Target, low molecular weight phosphotyrosine protein phosphatase from Neoptera: MLFCCVCEVHSNICRSPIAEGVFRKVVNDLNKGDLWDIDSAAIGGWHVGNPPDWRALDTMKKHNVPYDNTARQITKDDFNYYDYIFGMDEENMKSLNSKAPKGSKAKLLLFGNFDPEGDRIIRDPYYDSDSAGFEKCYHQSVRCSKGFLQQIEKGNV

Starting minibinder: HHLNKKERLKAMNKKELKKEFIRDLIDLEHAFEMSKQIYKDQYAHYKKAGELTPENKAMFARDKVNIHVTLPKEFKEIIEDHLEALK

Structure prediction before any mutation:
Amino acid sequence: MLFCCVCEVHSNICRSPIAEGVFRKVVNDLNKGDLWDIDSAAIGGWHVGNPPDWRALDTMKKHNVPYDNTARQITKDDFNYYDYIFGMDEENMKSLNSKAPKGSKAKLLLFGNFDPEGDRIIRDPYYDSDSAGFEKCYHQSVRCSKGFLQQIEKGNV
Amino acid sequence: HHLNKKERLKAMNKKELKKEFIRDLIDLEHAFEMSKQIYKDQYAHYKKAGELTPENKAMFARDKVNIHVTLPKEFKEIIEDHLEALK
Repeated sequence: MLFCCVCEVHSNICRSPIAEGVFRKVVNDLNKGDLWDIDSAAIGGWHVGNPPDWRALDTMKKHNVPYDNTARQITKDDFNYYDYIFGMDEENMKSLNSKAPKGSKAKLLLFGNFDPEGDRIIRDPYYDSDSAGFEKCYHQSVRCSKGFLQQIEKGNV
Repeated sequence: HHLNKKERLKAMNKKELKKEFIRDLIDLEHAFEMSKQIYKDQYAHYKKAGELTPENKAMFARDKVNIHVTLPKEFKEIIEDHLEALK
């Protein structure tokens, strides 16, 4: 059983729900869903209990990605519960490294590093006026999920 | 709440404290702006759709509490914690 969490700094309503939902769908499509415990969170607690942005929900629905979670805040225990915690950009990585307890279990990884197209940063589309950034986040999440699973299979992570 | 902020600040030198203070303020300002934007944009969307359910109203109530209670309190706490670490 492997545990992963997708985390971002300010909210858990835009890009991290998409990455969570996509990763879960990808492992389920490979008949590996029972091998993974998957979640997402934010470092900040300001939006705990909120559903995803309606544009994130629309994007996931359009791509047949099931999603029914609400925003939560990362806890100190998460760093010992999850085998992997992904940041979505460099600021996420700085915050995760700052918050991780000394000697904690989780590997803190930039999710975009697993994109074979080299698009390393999954930008927060929150302030966009339309849904195009959410659509890009979906496609990045698909590539990163598959790329990460390939690295797992190779023993590289 | 889950990470001991005060202990981390106490261990920092003045240069580290200045960087951390600026980061804390930027994070709080971003959270404030996001809460205001959620209230404006998502409320308008659900109101226009005729879908102001009890659950959606609870979301807007949380964002209103963020703006008027939670974030003002966190600004005060950040200032107090950093002043204490400078002693």

All structures and outcomes described here are computed predictions, not laboratory measurements.

## Candidate 1

Q: Binder A31, in helix 2, rests against target W46, while binder Y46 has no consistent target contact. How does A31Y with Y46V compare with the starting design?

A: The pair is inferior by the score and yields no reliable pose. Tyrosine may be too large beside the target's tryptophan, though either substitution could be responsible. The starting design remains the current lead.

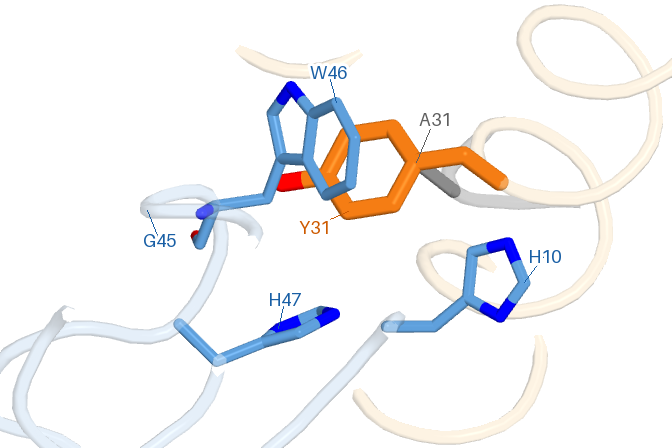
A31Y is overlaid on the earlier pose, with the old side chain gray, the new one orange, and target H10, G45, W46 and H47 blue. Each close-up shows one of several predicted models, with close polar atoms joined by dashes; only those that persist from model to model count as bonds in the text.

## Candidate 2

Q: Binder Q42 lies against target D53, and binder R62, in helix 3, hydrogen-bonds to the backbone of target V48. What do Q42T and R62E do together?

A: They make the design inferior by the score, and its placement becomes uncertain. Threonine has less reach than glutamine, and glutamate cannot donate a hydrogen bond as arginine does, so either loss may matter.

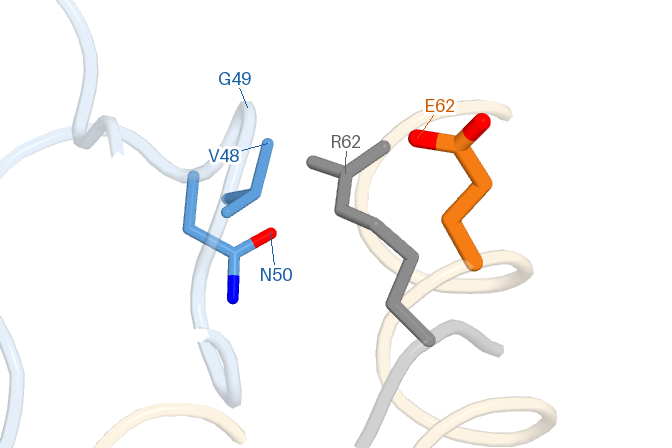
R62E is shown with target V48, G49 and N50.

## Candidate 3

Q: What happens when Q42F alone replaces the helix 2 glutamine that touches target D53?

A: By the score, this candidate is inferior to the current lead. No dependable pose emerges. A nonpolar ring is probably a poorer neighbor for the charged aspartate than a polar amide is.

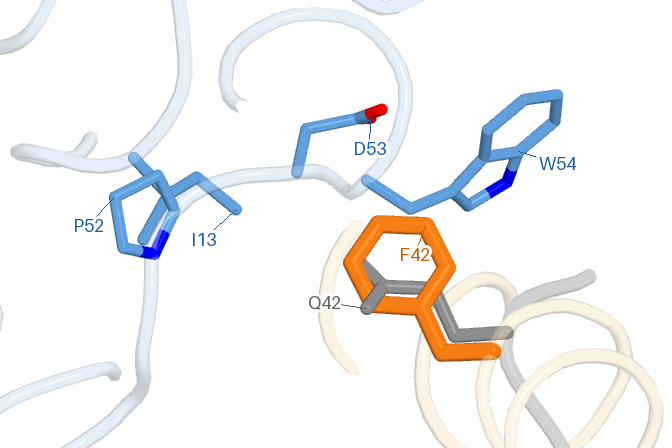
Q42F appears with target I13, P52, D53 and W54.

## Candidate 4

Q: Binder D63, in helix 3, only grazes target H47 and N50. How does D63Q fare?

A: It is inferior by the score, and the binder cannot be placed with confidence. The short, negatively charged side chain may suit this polar loop better than its light contact suggests.

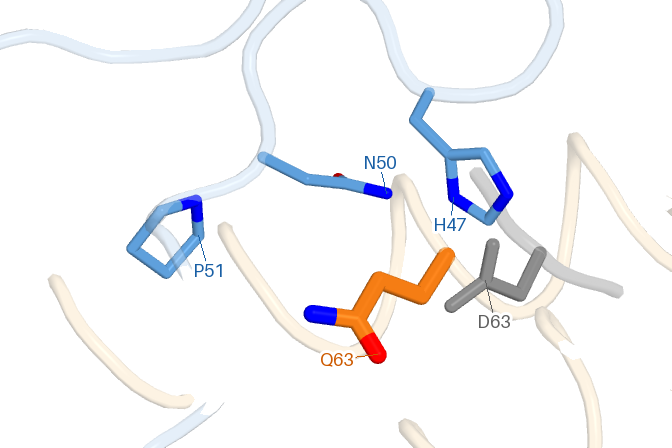
D63Q is drawn beside target H47, N50 and P51.

## Candidate 5

Q: In binder helix 2, R23 forms a salt bridge with target E91, and H45 leans on target W54. What follows from R23I plus H45R?

A: The result is inferior by the score, with no well-defined complex. Isoleucine cannot form the salt bridge, and arginine may fit the tryptophan less well than a compact ring, but these effects cannot be separated here.

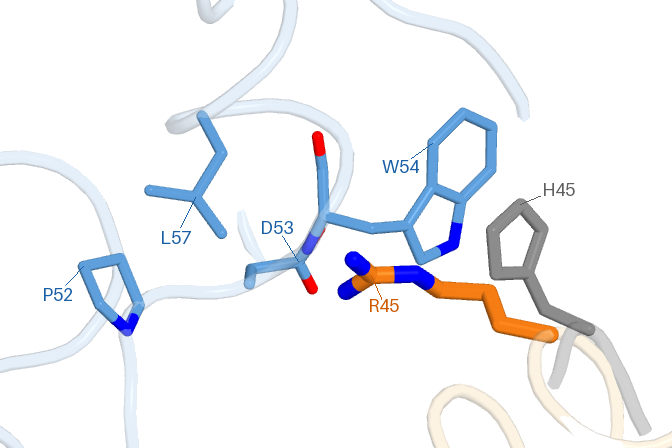
H45R is overlaid on the earlier pose near target P52, D53, W54 and L57.

## Candidate 6

Q: Binder L3, in a loop near the N-terminus, brushes target K76. What is the effect of L3Y?

A: The two designs are about level by the score, so the current lead stays. Y3 finds no lasting partner, and binder M34 loses contact with target H47. Position 3 seems to contribute little.

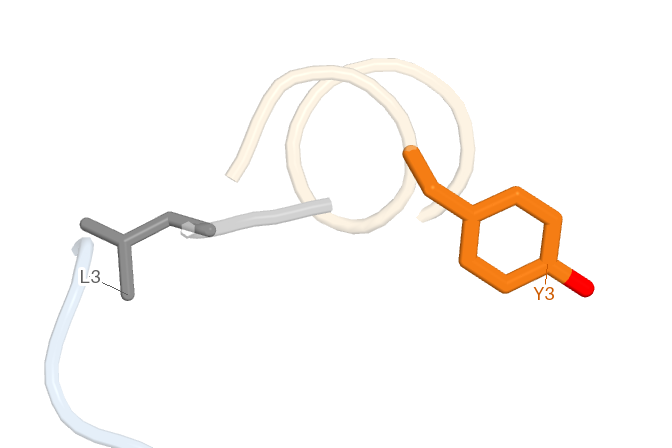
L3Y is shown with the old binder laid onto the new pose and no target residue near enough to draw.

## Candidate 7

Q: Binder A31 sits against target W46. How does A31F perform on its own?

A: It proves inferior by the score and leaves the pose unresolved. Aromatic rings can stack favorably, but there is probably too little room for one here.

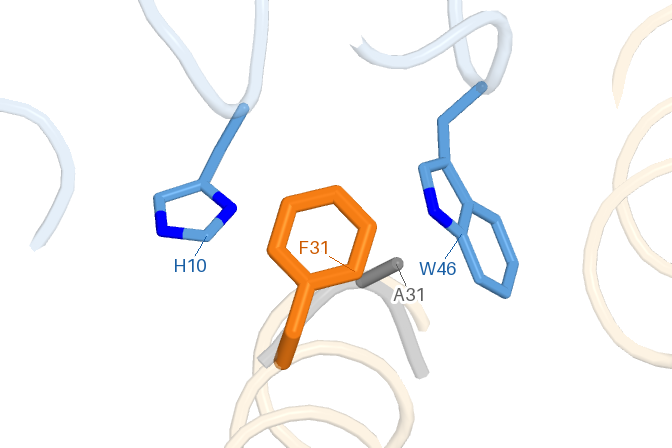
A31F appears beside target H10 and W46.

## Candidate 8

Q: Binder Y43, in helix 2, makes no sustained contact with the target. What does Y43K bring?

A: This candidate is superior by the score and becomes the current lead. K43 has no regular target partner either. Elsewhere, binder M34 trades target S11 for Y127, and binder D41 gains a hydrogen bond to target Y126. Binder D27 loses its hydrogen bond to target H10, and binder L28 leaves target W46. The benefit is presumably indirect, perhaps through how helix 2 sits.

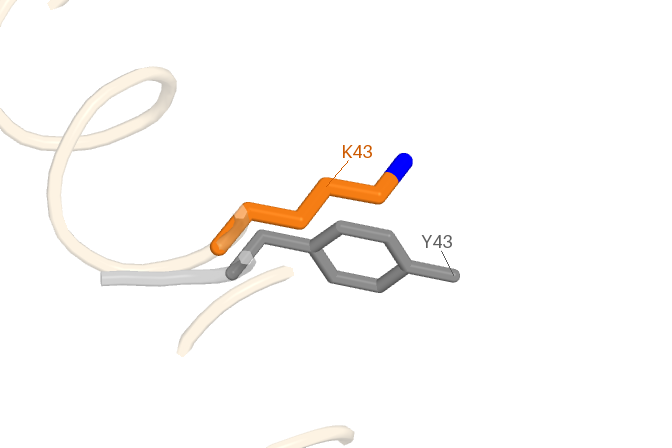
Y43K is shown with no target residue close enough to draw.

## Candidate 9

Q: Binder Y46 now lightly touches target W54 and L57, while binder H82, in helix 3, has no stable target contact. How do Y46M and H82Y fare together?

A: The pair is superior by the score, and both join Y43K in the current lead. Neither new residue holds a target contact, but the pose shifts. Binder H2 meets target N97, binder K5 and target S98 form a hydrogen bond between their backbones, and binder L28 returns to target W46. Binder H30 stops pressing on target H10, and binder Q37 lets go of target Y126. The repositioning may explain the gain, which cannot be assigned to either substitution alone.

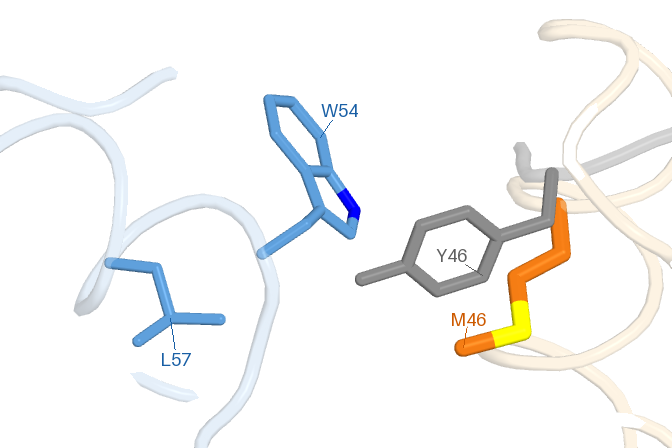
Binder Y46M is drawn with target W54 and L57.

## Candidate 10

Q: A31L puts a branched aliphatic side chain where the binder's alanine meets target W46. How does it compare with the current lead?

A: By the score, it is inferior. L31 touches target H10 and W46 and makes a backbone hydrogen bond with H10. Binder Q37 and I38 gain backbone hydrogen bonds with target Y126, while binder Q42 loses its hydrogen bond to target D53. As with tyrosine and phenylalanine, extra bulk probably disturbs the seating of helix 2, even though it adds contacts here.

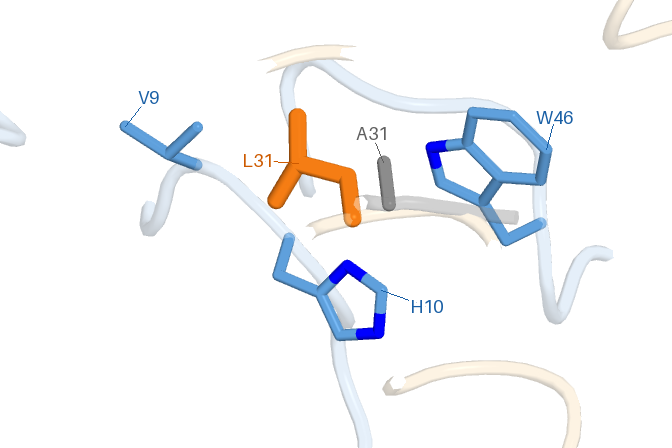
A31L is shown with target V9, H10 and W46.

## Candidate 11

Q: Binder H45 rests on target W54. What comes of exchanging one ring for another with H45F?

A: The candidate is far inferior by the score and has no trustworthy pose. Histidine's smaller, polar ring may provide a fit that neither phenylalanine nor the earlier arginine reproduces.

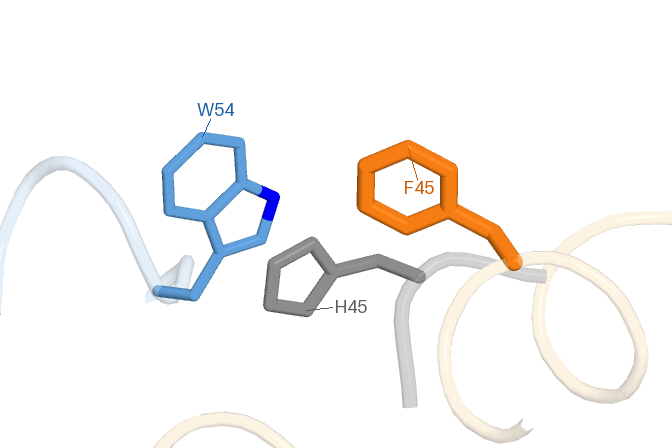
H45F is overlaid on the earlier pose beside target W54.

## Candidate 12

Q: Binder P72 lies within helix 3 and has no persistent target contact. What does P72I do?

A: Superior by the score, this candidate becomes the current lead. I72 has no consistent target partner, but binder S35 gains a hydrogen bond to target H10, and binder D63 gains hydrogen bonds to target H47 and N50. Binder R23 is no longer near the like charge of target K94, and binder Y39 gives up its contacts with target W46 and H47. Proline disrupts helical hydrogen bonding, so replacing it plausibly lets helix 3 settle against the target loop.

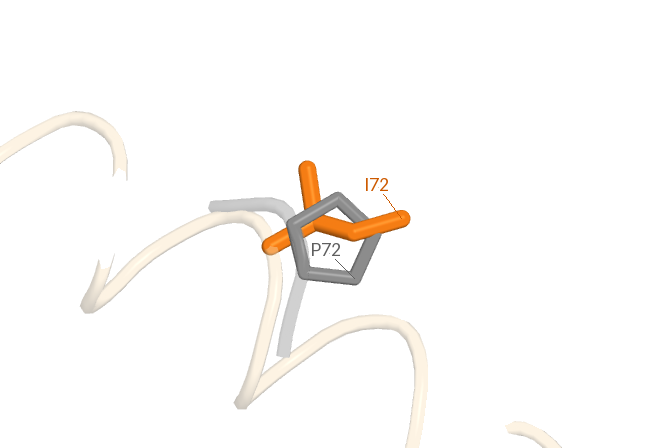
P72I appears with no target residue within drawing range.

## Candidate 13

Q: Binder M34, in helix 2, nestles against target H10 and Y127. How does M34Y turn out?

A: It is far inferior by the score, and no convincing placement is found. Flexible methionine can probably adapt to these rings in a way that rigid, wider tyrosine cannot.

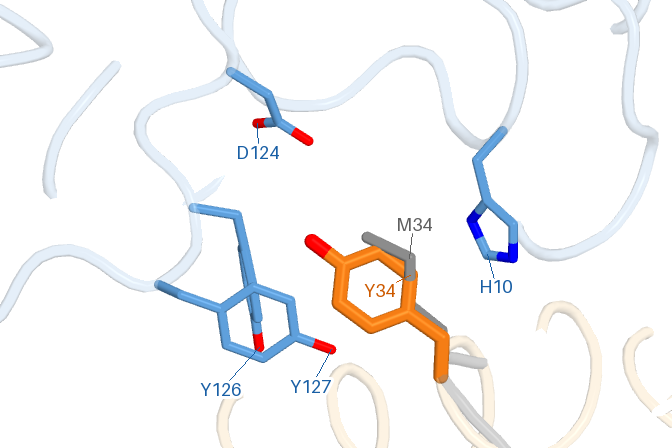
M34Y is overlaid on the earlier pose with target H10, D124, Y126 and Y127.

## Candidate 14

Q: Binder K5, in helix 1, skims target S98. Binder Q42 hydrogen-bonds to target D53 and lies against both D53 and W54. What results from K5S with Q42W?

A: By the score, the pair is far inferior to the current lead. Its pose is uncertain. Losing the glutamine amide is a likely cause, in keeping with the other candidates at position 42, although K5S may contribute.

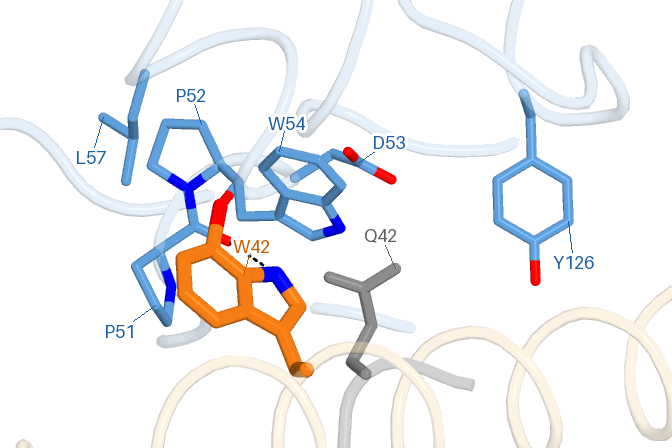
Q42W is drawn with target P51, P52, D53, W54, L57 and Y126.

## Candidate 15

Q: Binder N13 occupies a loop and has no regular contact with the target. What is the outcome of N13T?

A: The design is essentially unchanged by the score, and the substitution is not kept. T13 also lacks a lasting target contact, which probably explains the tolerance.

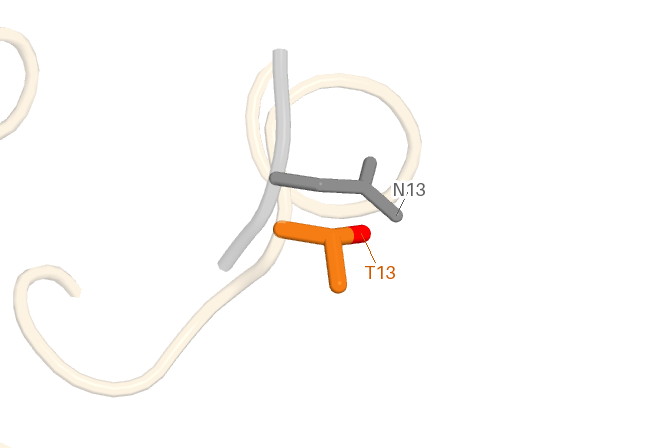
N13T is shown with no target residue near enough to include.

## Candidate 16

Q: Binder N66, in helix 3, hydrogen-bonds to the backbone of target G45 and W46. How does N66F compare with the current lead?

A: It comes out far inferior by the score, without a reliable pose. Phenylalanine's side chain cannot make those bonds, and its bulk may also crowd the loop.

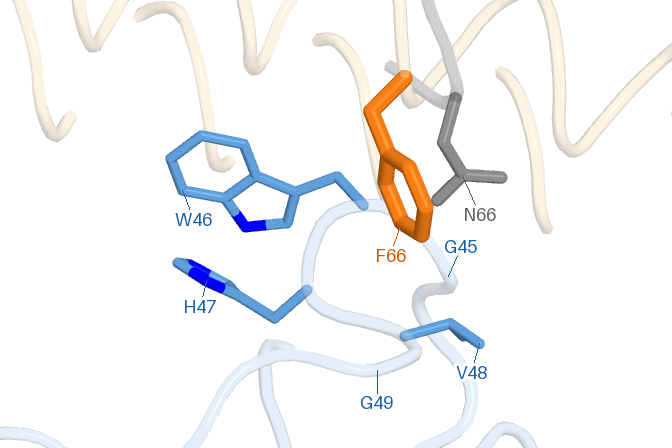
N66F appears with target G45, W46, H47, V48 and G49.

## The resulting design

The best design is candidate 12, which carries Y43K, Y46M, H82Y and P72I. It is far superior to the start by the score, and its interface is predicted with confidence.

Final sequence: HHLNKKERLKAMNKKELKKEFIRDLIDLEHAFEMSKQIYKDQKAHMKKAGELTPENKAMFARDKVNIHVTLIKEFKEIIEDYLEALK

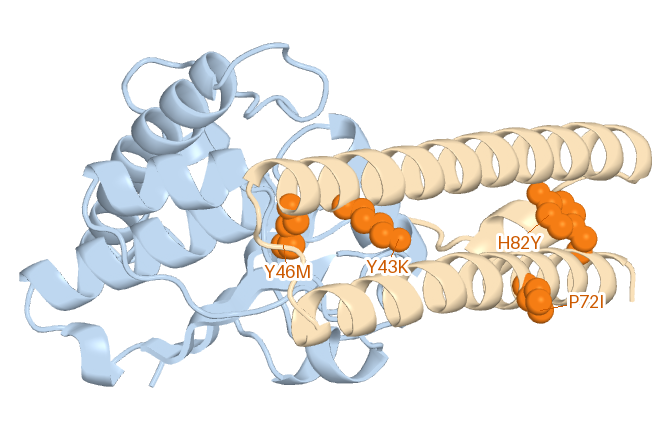
The whole final complex has the target pale blue, the binder pale orange, and side chains that differ from the start as orange spheres.

## What this target wants

The predictions favor a binder whose helices 2 and 3 surround target W46 with mostly nonpolar side chains: L28, A31, F32, I67 and L71, joined by S35 and T70. Position 31 does best small. Flexible binder M34 meets target H10 and Y127, while aliphatic binder I38 covers target I13, H47 and Y126.

Around this patch, they favor well-placed polar groups: binder N66 for the backbone of target G45 and W46, binder D63 for target H47 and N50, binder Q42 for target D53, and binder H45 for target W54. Further modelled contacts, untested by substitution, link binder S35, D41, M59 and E77 to target H10, Y126, P51 and K99, respectively.

The predictions disfavor added bulk at binder position 31, glutamine at 63, and the aromatic replacements tried at 34, 42, 45 and 66. They favor preserving those contact residues and adjusting positions outside the direct interface, including replacing the proline within helix 3.